The target is a response regulator receiver from Verrucomicrobiota: MNTILLVEDDPACAAMLRTALNTFGHQVVLAPDGKQALRLFDPQSMNVAVVDLMMPEMDGMELIMRLQEREPGVRVIAMTGGGRGKPEAYLRMAERLGAVKSLAKPFPLEALRQAVGECLDA

The starting design is a 63-residue minibinder: DEEDEEDEKFVKRMARKVANKDFDGITKEDVRRLMRILGRTDDEDLMEAAEDILVKALKKMRR

The site is a mostly helical hydrophobic patch formed by the target's M58, M61, M65, A89, Y90, M93 and L97, bordered by charged residues such as E62, E69, K86, R92 and R96. The binder covers it with helices 2 and 3. Nothing here is measured in a lab: every structure and outcome is a computer prediction.

Each step makes replacements in the baseline, the best binder so far, and is compared with it.

## Step 1: D52W+R62W

Does D52W+R62W bring a gain in affinity? No, it reduces predicted affinity, and the starting design remains the baseline.

On binder helix 3, D52 forms a salt bridge with target R96, while R62 lies against target M65 and pairs with E69. Tryptophan removes these charges and adds bulk, which may be hard to accommodate. The variant cannot be placed reliably, so its contacts are unknown.

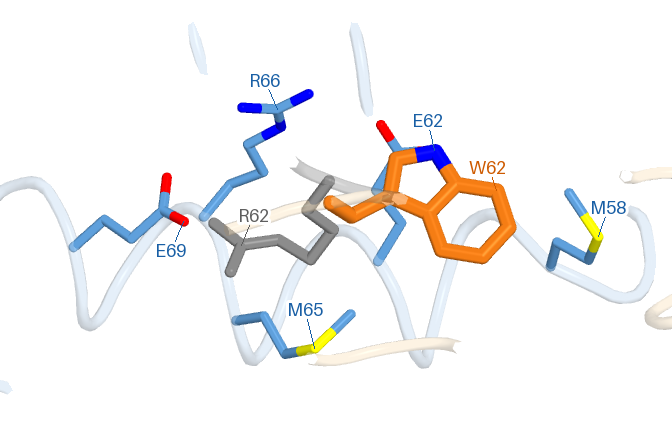
R62W is shown near target M65, R66 and E69, with the old side chain gray, the new one orange and target residues blue. Only one of the repeated predictions is pictured each time, with dashes for its possible hydrogen bonds; a bond that most other predictions lack is treated as absent in the text.

## Step 2: R32Y+G39N+V55E

Does R32Y+G39N+V55E make the binder hold the target better? No, it is predicted to bind worse and is dropped.

In the baseline, R32 grazes target E57, G39 uses its backbone to hydrogen bond with target K86 and Y90, and V55 rests on target R96. No dependable arrangement emerges for the variant. Asparagine might crowd the close approach that glycine allows, but the other replacements could also be responsible.

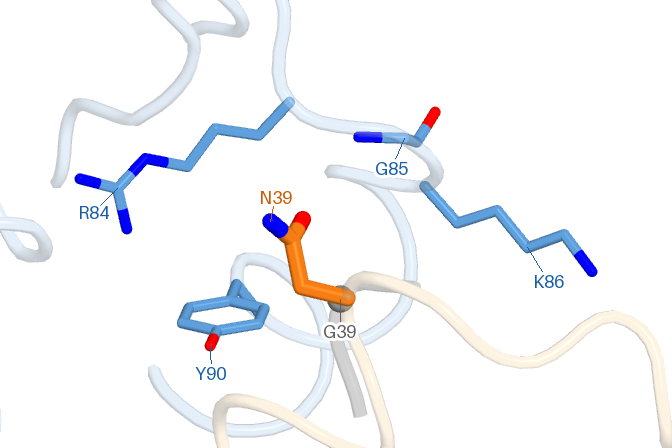
G39N is shown with target R84, G85, K86 and Y90.

## Step 3: R32K+R36K

What is R32K+R36K likely to do to binding? Likely nothing: the prediction is about the same, so the baseline stays.

On binder helix 2, R32 only brushes target E57 and R36 has no lasting contact. Neither lysine engages the target, and binder R62 stops packing against target E69. Keeping the charge at such peripheral positions plausibly changes little.

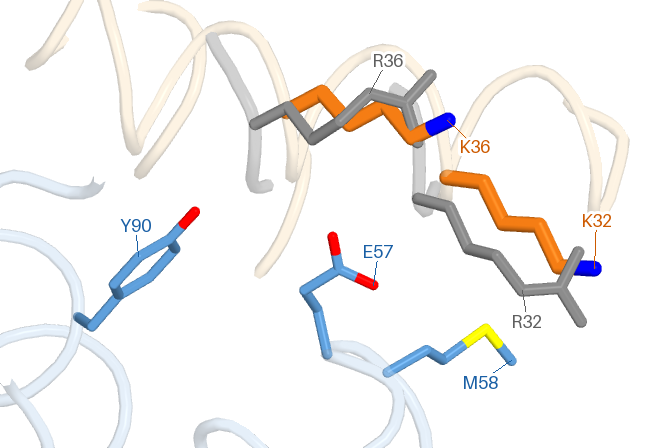
R32K+R36K is shown with target E57, M58 and Y90.

## Step 4: M47Q+E51I+R62M

Does M47Q+E51I+R62M raise affinity? Yes, predicted affinity improves greatly, and this becomes the baseline.

Along binder helix 3, Q47 keeps methionine's contact with target A89 and adds a hydrogen bond to target R92. I51 trades glutamate's salt bridges with target R92 and R96 for packing on M93 and R96. M62 gives up the bridge to target E69 and lies along target E62, M65 and R66. Elsewhere, binder E48 pairs with target R92, binder L38 reaches target M93, and binder V55 leaves target R96.

Nonpolar side chains probably suit this methionine-rich surface better than charges do, though the gain belongs to the set.

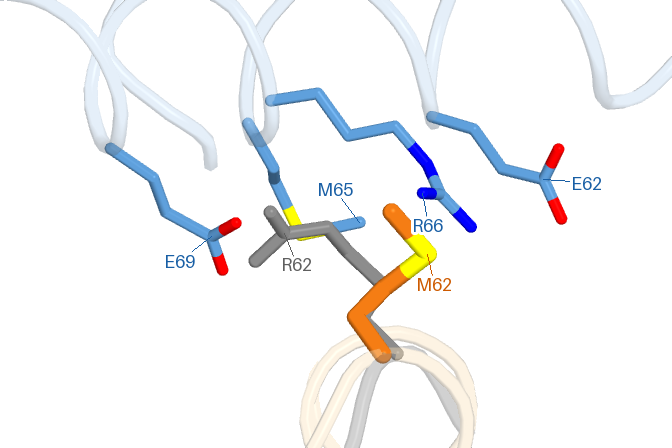
R62M is shown with target E62, M65, R66 and E69.

## Step 5: V31I+L54A

Does the binder bind better with V31I+L54A? Yes, predicted binding goes up, and both replacements carry forward.

On helix 2, I31 loses valine's steady contact with target M58. On helix 3, A54 still touches target M93, as leucine does, and binder K28 gains a salt bridge with target E62. The smaller residue at 54 may let the helices settle differently, but the direct contacts do not explain the gain.

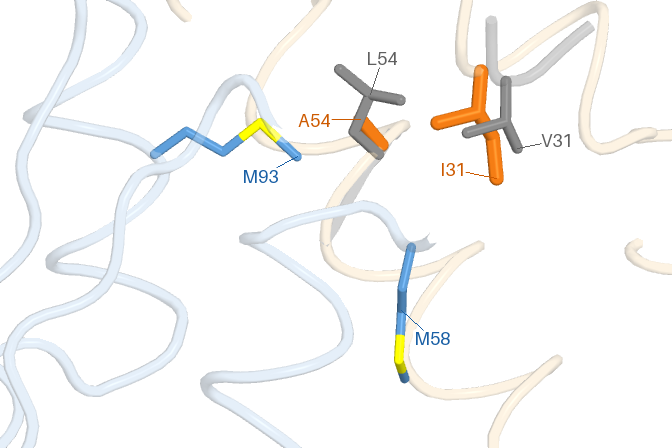
V31I+L54A is shown with target M58 and M93.

## Step 6: V55A+L58I

How is V55A+L58I likely to affect binding? It is predicted to diminish it sharply, so the baseline stands.

In this baseline, V55 sits against target M93 and L97, and L58 against target M65. Both new side chains merely skim the surface. Shortening one and moving the branch of the other probably loosens helix 3, despite new contacts from binder D52 and K59 to target R96 and M65, respectively.

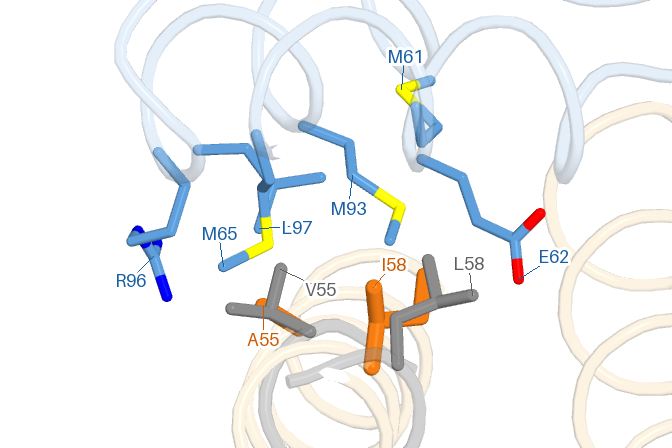
V55A+L58I is shown with target M61, M65, M93, R96 and L97.

## Step 7: M35F+A54L

Is M35F+A54L a gain-of-affinity change? No, computed affinity falls, and neither replacement is kept.

On helix 2, F35 retains methionine's contacts with target M61 and Y90 and adds M93. L54 touches target M93 just as alanine does, but the bridge from binder K28 to target E62 disappears. Extra bulk around target M93 may shift the binder, so an added contact need not mean a better fit.

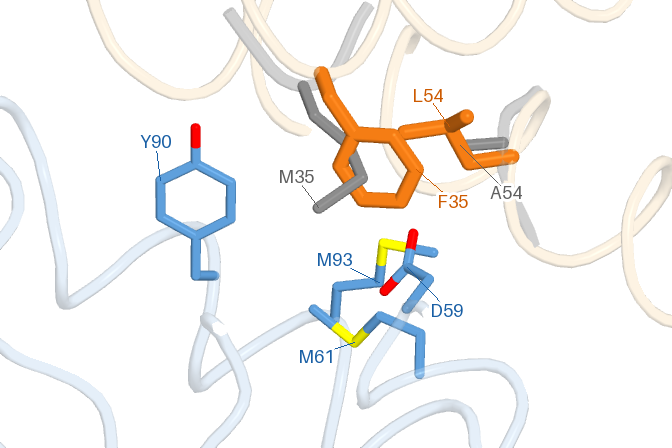
M35F+A54L is shown with target M61, Y90 and M93.

## Step 8: K28H+K59A

Does K28H+K59A help the binder bind? No, modelled binding is worse, and the baseline keeps its lysines.

The salt bridge from binder K28 to target E62 becomes a hydrogen bond from histidine. Binder K59 lightly touches target M65, R96 and L97, whereas alanine brushes only M65. Histidine is mostly neutral, so weaker charge attraction may contribute, as may the shorter reach at 59.

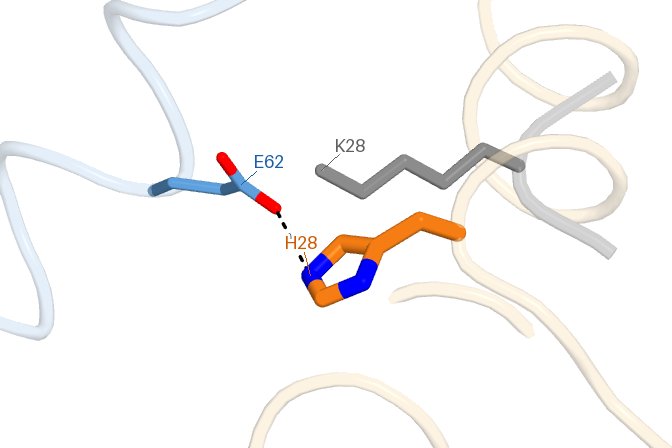
K28H is shown with target E62.

## Step 9: E48Y+I51V

What should E48Y+I51V do to binding? It is expected to diminish it greatly, and the pair is discarded.

Binder E48 bridges to target R92 and R96, while tyrosine only leans on R92. V51 keeps target M93 but touches A89 in place of R96. Hydrogen bonds from binder M35 and Q47 vanish too, as does packing by A54. New contacts from binder R32, D52 and L58 apparently cannot make up for these losses.

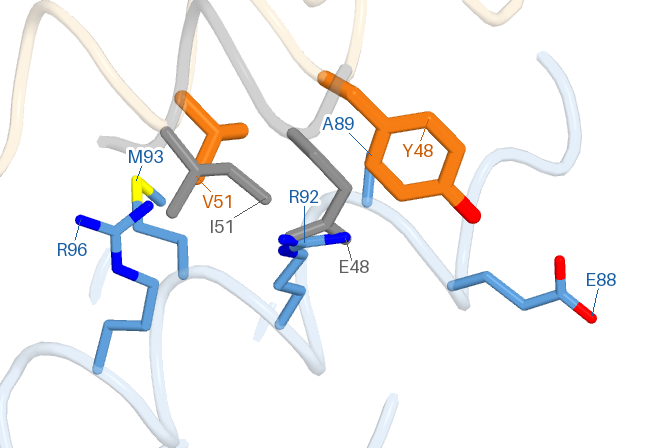
E48Y+I51V is shown with target A89, R92, M93 and R96.

## Step 10: E48A+L58I

Does E48A+L58I improve affinity? No, predicted affinity drops steeply, leaving the baseline unchanged.

Alanine at binder position 48 loses the bridges to target R92 and R96 and makes no stable contact, while I58 keeps leucine's packing on target M65. Binder R32 and G39 gain contacts with target E57 and Y90, respectively. The lost charge is a plausible cause, although L58I also features in the large loss at step 6.

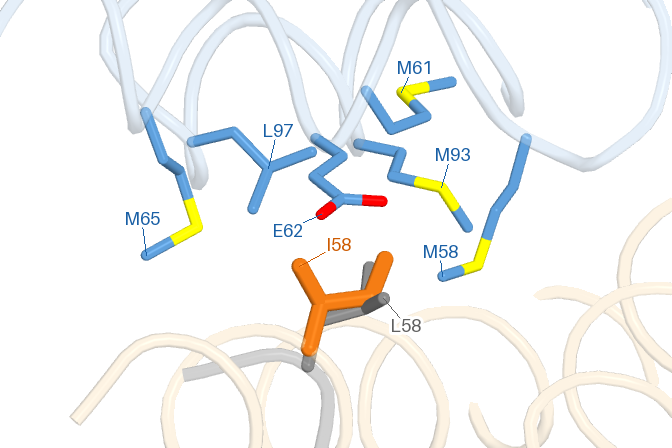
L58I is shown with target M58, M61, M65, M93 and L97.

## Step 11: E48M+M62R

Does E48M+M62R tighten binding? No, the variant is predicted to bind worse and is set aside.

M48 offers nothing in place of glutamate's salt bridges. R62 regains the bridge to target E69, but puts a positive charge beside target R66, where methionine packs without repulsion. Binder Q47 and I51 also lose their holds on target R92 and R96, respectively. Either change in charge could contribute.

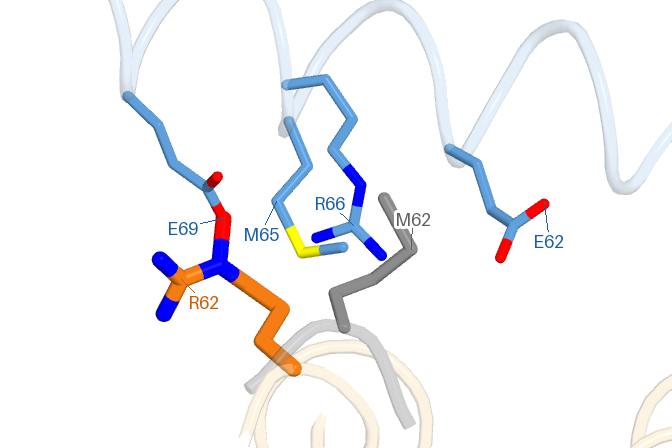
M62R is shown with target E62, M65, R66 and E69.

## Step 12: R40K+L46V

What is the likely effect of R40K+L46V? Predicted binding diminishes, so neither is adopted.

Neither R40 on binder helix 2 nor L46 on helix 3 touches the target consistently. Afterward, K40 just grazes target K86 and V46 remains out of contact. The contacts do not explain this loss.

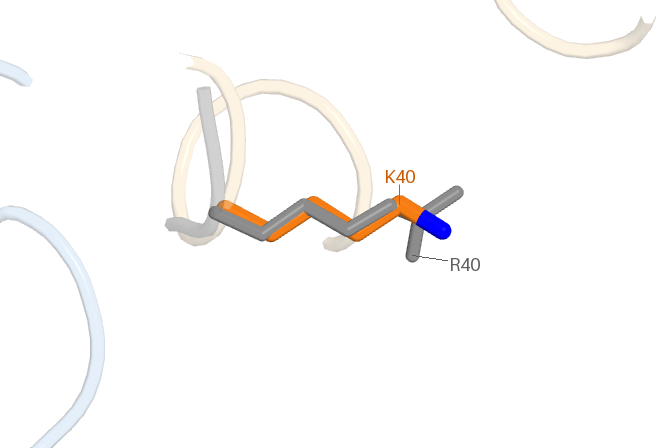
R40K is shown, with no target residue near enough to draw.

## Step 13: K28E+E48Y

Is affinity higher with K28E+E48Y? No, it is predicted to be far lower, and the baseline holds.

Reversing the charge at binder position 28 breaks the bridge to target E62, leaving E28 against target M58. Y48 again rests on target R92 without glutamate's salt bridges, and binder L38 loses target Y90. Binder D52 picks up target R96 and binder K59 reaches target M65, but these seem poor substitutes for the original charge pairs.

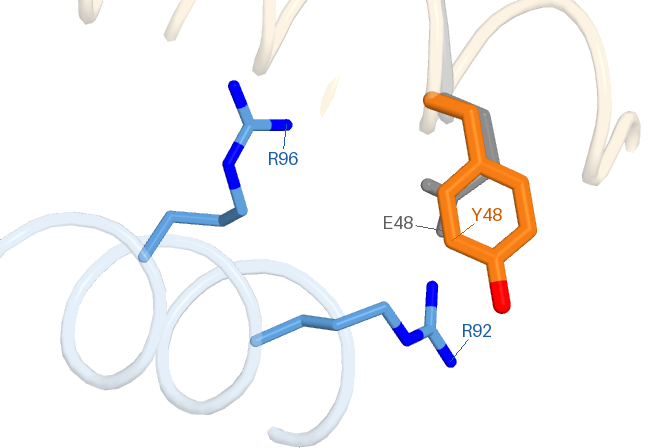
E48Y is shown with target R92 and R96.

## Step 14: K28V+I51A

Does K28V+I51A make a better binder? No, computed binding is much worse, and the pair is dropped.

Valine cannot reproduce the salt bridge from binder K28 to target E62, and alanine is probably too short to cover target M93 and R96 as I51 does. The variant's placement is uncertain, so this reading rests on the old contacts alone.

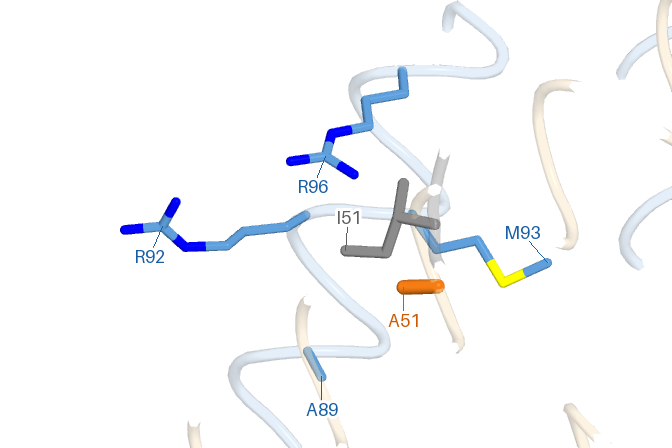
I51A is shown with target A89, R92, M93 and R96.

## Step 15: F23Y+L38M

What is F23Y+L38M likely to do to binding? It is predicted to enhance it, and this becomes the baseline.

Position 23, in a binder loop, has no regular target contact with either ring. On helix 2, M38 keeps leucine's contacts with target A89 and Y90 and extends to M93. Binder L58 also reaches target M61, and binder K59 hydrogen bonds to the backbone of target R96. Methionine's longer, flexible chain may fit better, though an indirect effect of Y23 is possible.

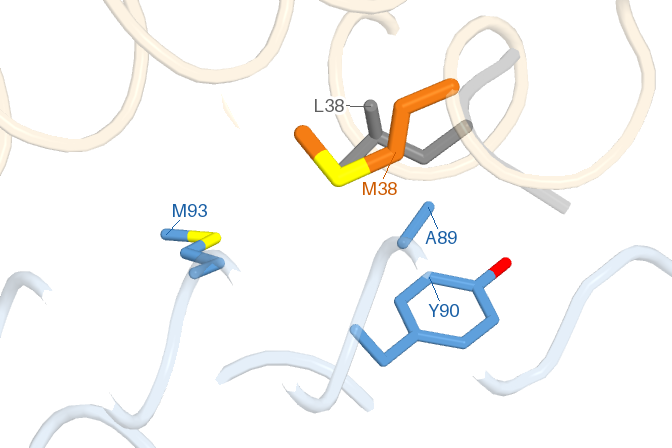
L38M is shown with target A89, Y90 and M93.

## Step 16: K28E+M38L

Does K28E+M38L increase affinity? No, it lowers predicted affinity and is not kept.

In this baseline K28 lies against target M58, and glutamate does the same. L38 loses target M93, while binder V55 and K59 let go of target R96 and binder L58 leaves target M61. This supports a role for methionine's reach, although a negative charge near target E62 may also hurt.

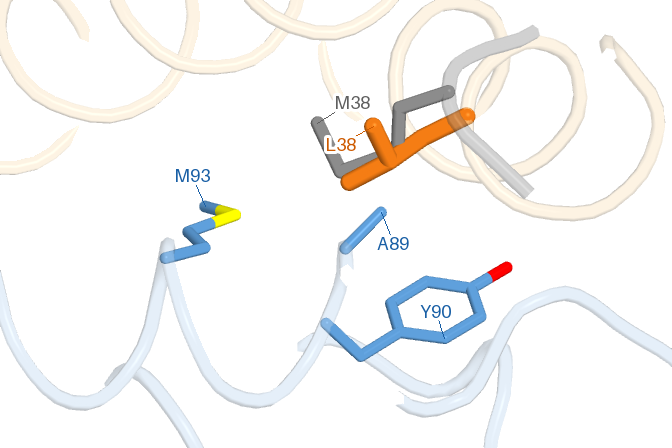
M38L is shown with target A89, Y90 and M93.

## The resulting design

The best design comes from step 15 and carries F23Y+V31I+L38M+M47Q+E51I+L54A+R62M. It is predicted to bind far better than the start, with a confidently modelled interface.

Its sequence is: DEEDEEDEKFVKRMARKVANKDYDGITKEDIRRLMRIMGRTDDEDLQEAAIDIAVKALKKMMR

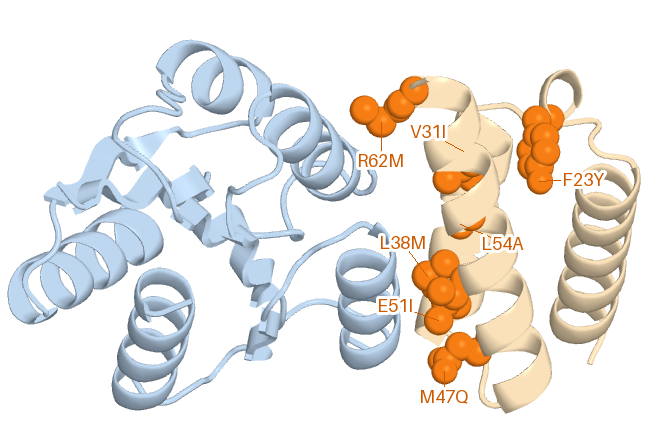
The whole final complex is shown with the target pale blue, the binder pale orange and side chains that differ from the start as orange spheres.

## What does this target want from a binder?

The predictions favor a fitted nonpolar center, though replacements always come in groups here, so each position's preference is an inference. On binder helix 2, methionines at 35 and 38 cover target Y90 and M93, with I31 against target M58. On helix 3, I51, a small A54, V55 and L58 cover the methionine-rich patch, and uncharged M62 lies beside target M65 and R66.

At the rim, they favor matched polar groups: binder E48 facing target R92 and R96, Q47 hydrogen bonding to target R92, and K59 reaching the backbone of target R96. Binder G39 and D42 hold target K86. Lysine is also favored at 28, although its bridge to target E62 is absent from the final model.

Designs fare worse in the predictions when they remove the acid at 48, replace K28, shrink 51 or 55, put isoleucine at 58, enlarge 35 and 54 together, or place arginine or tryptophan at 62.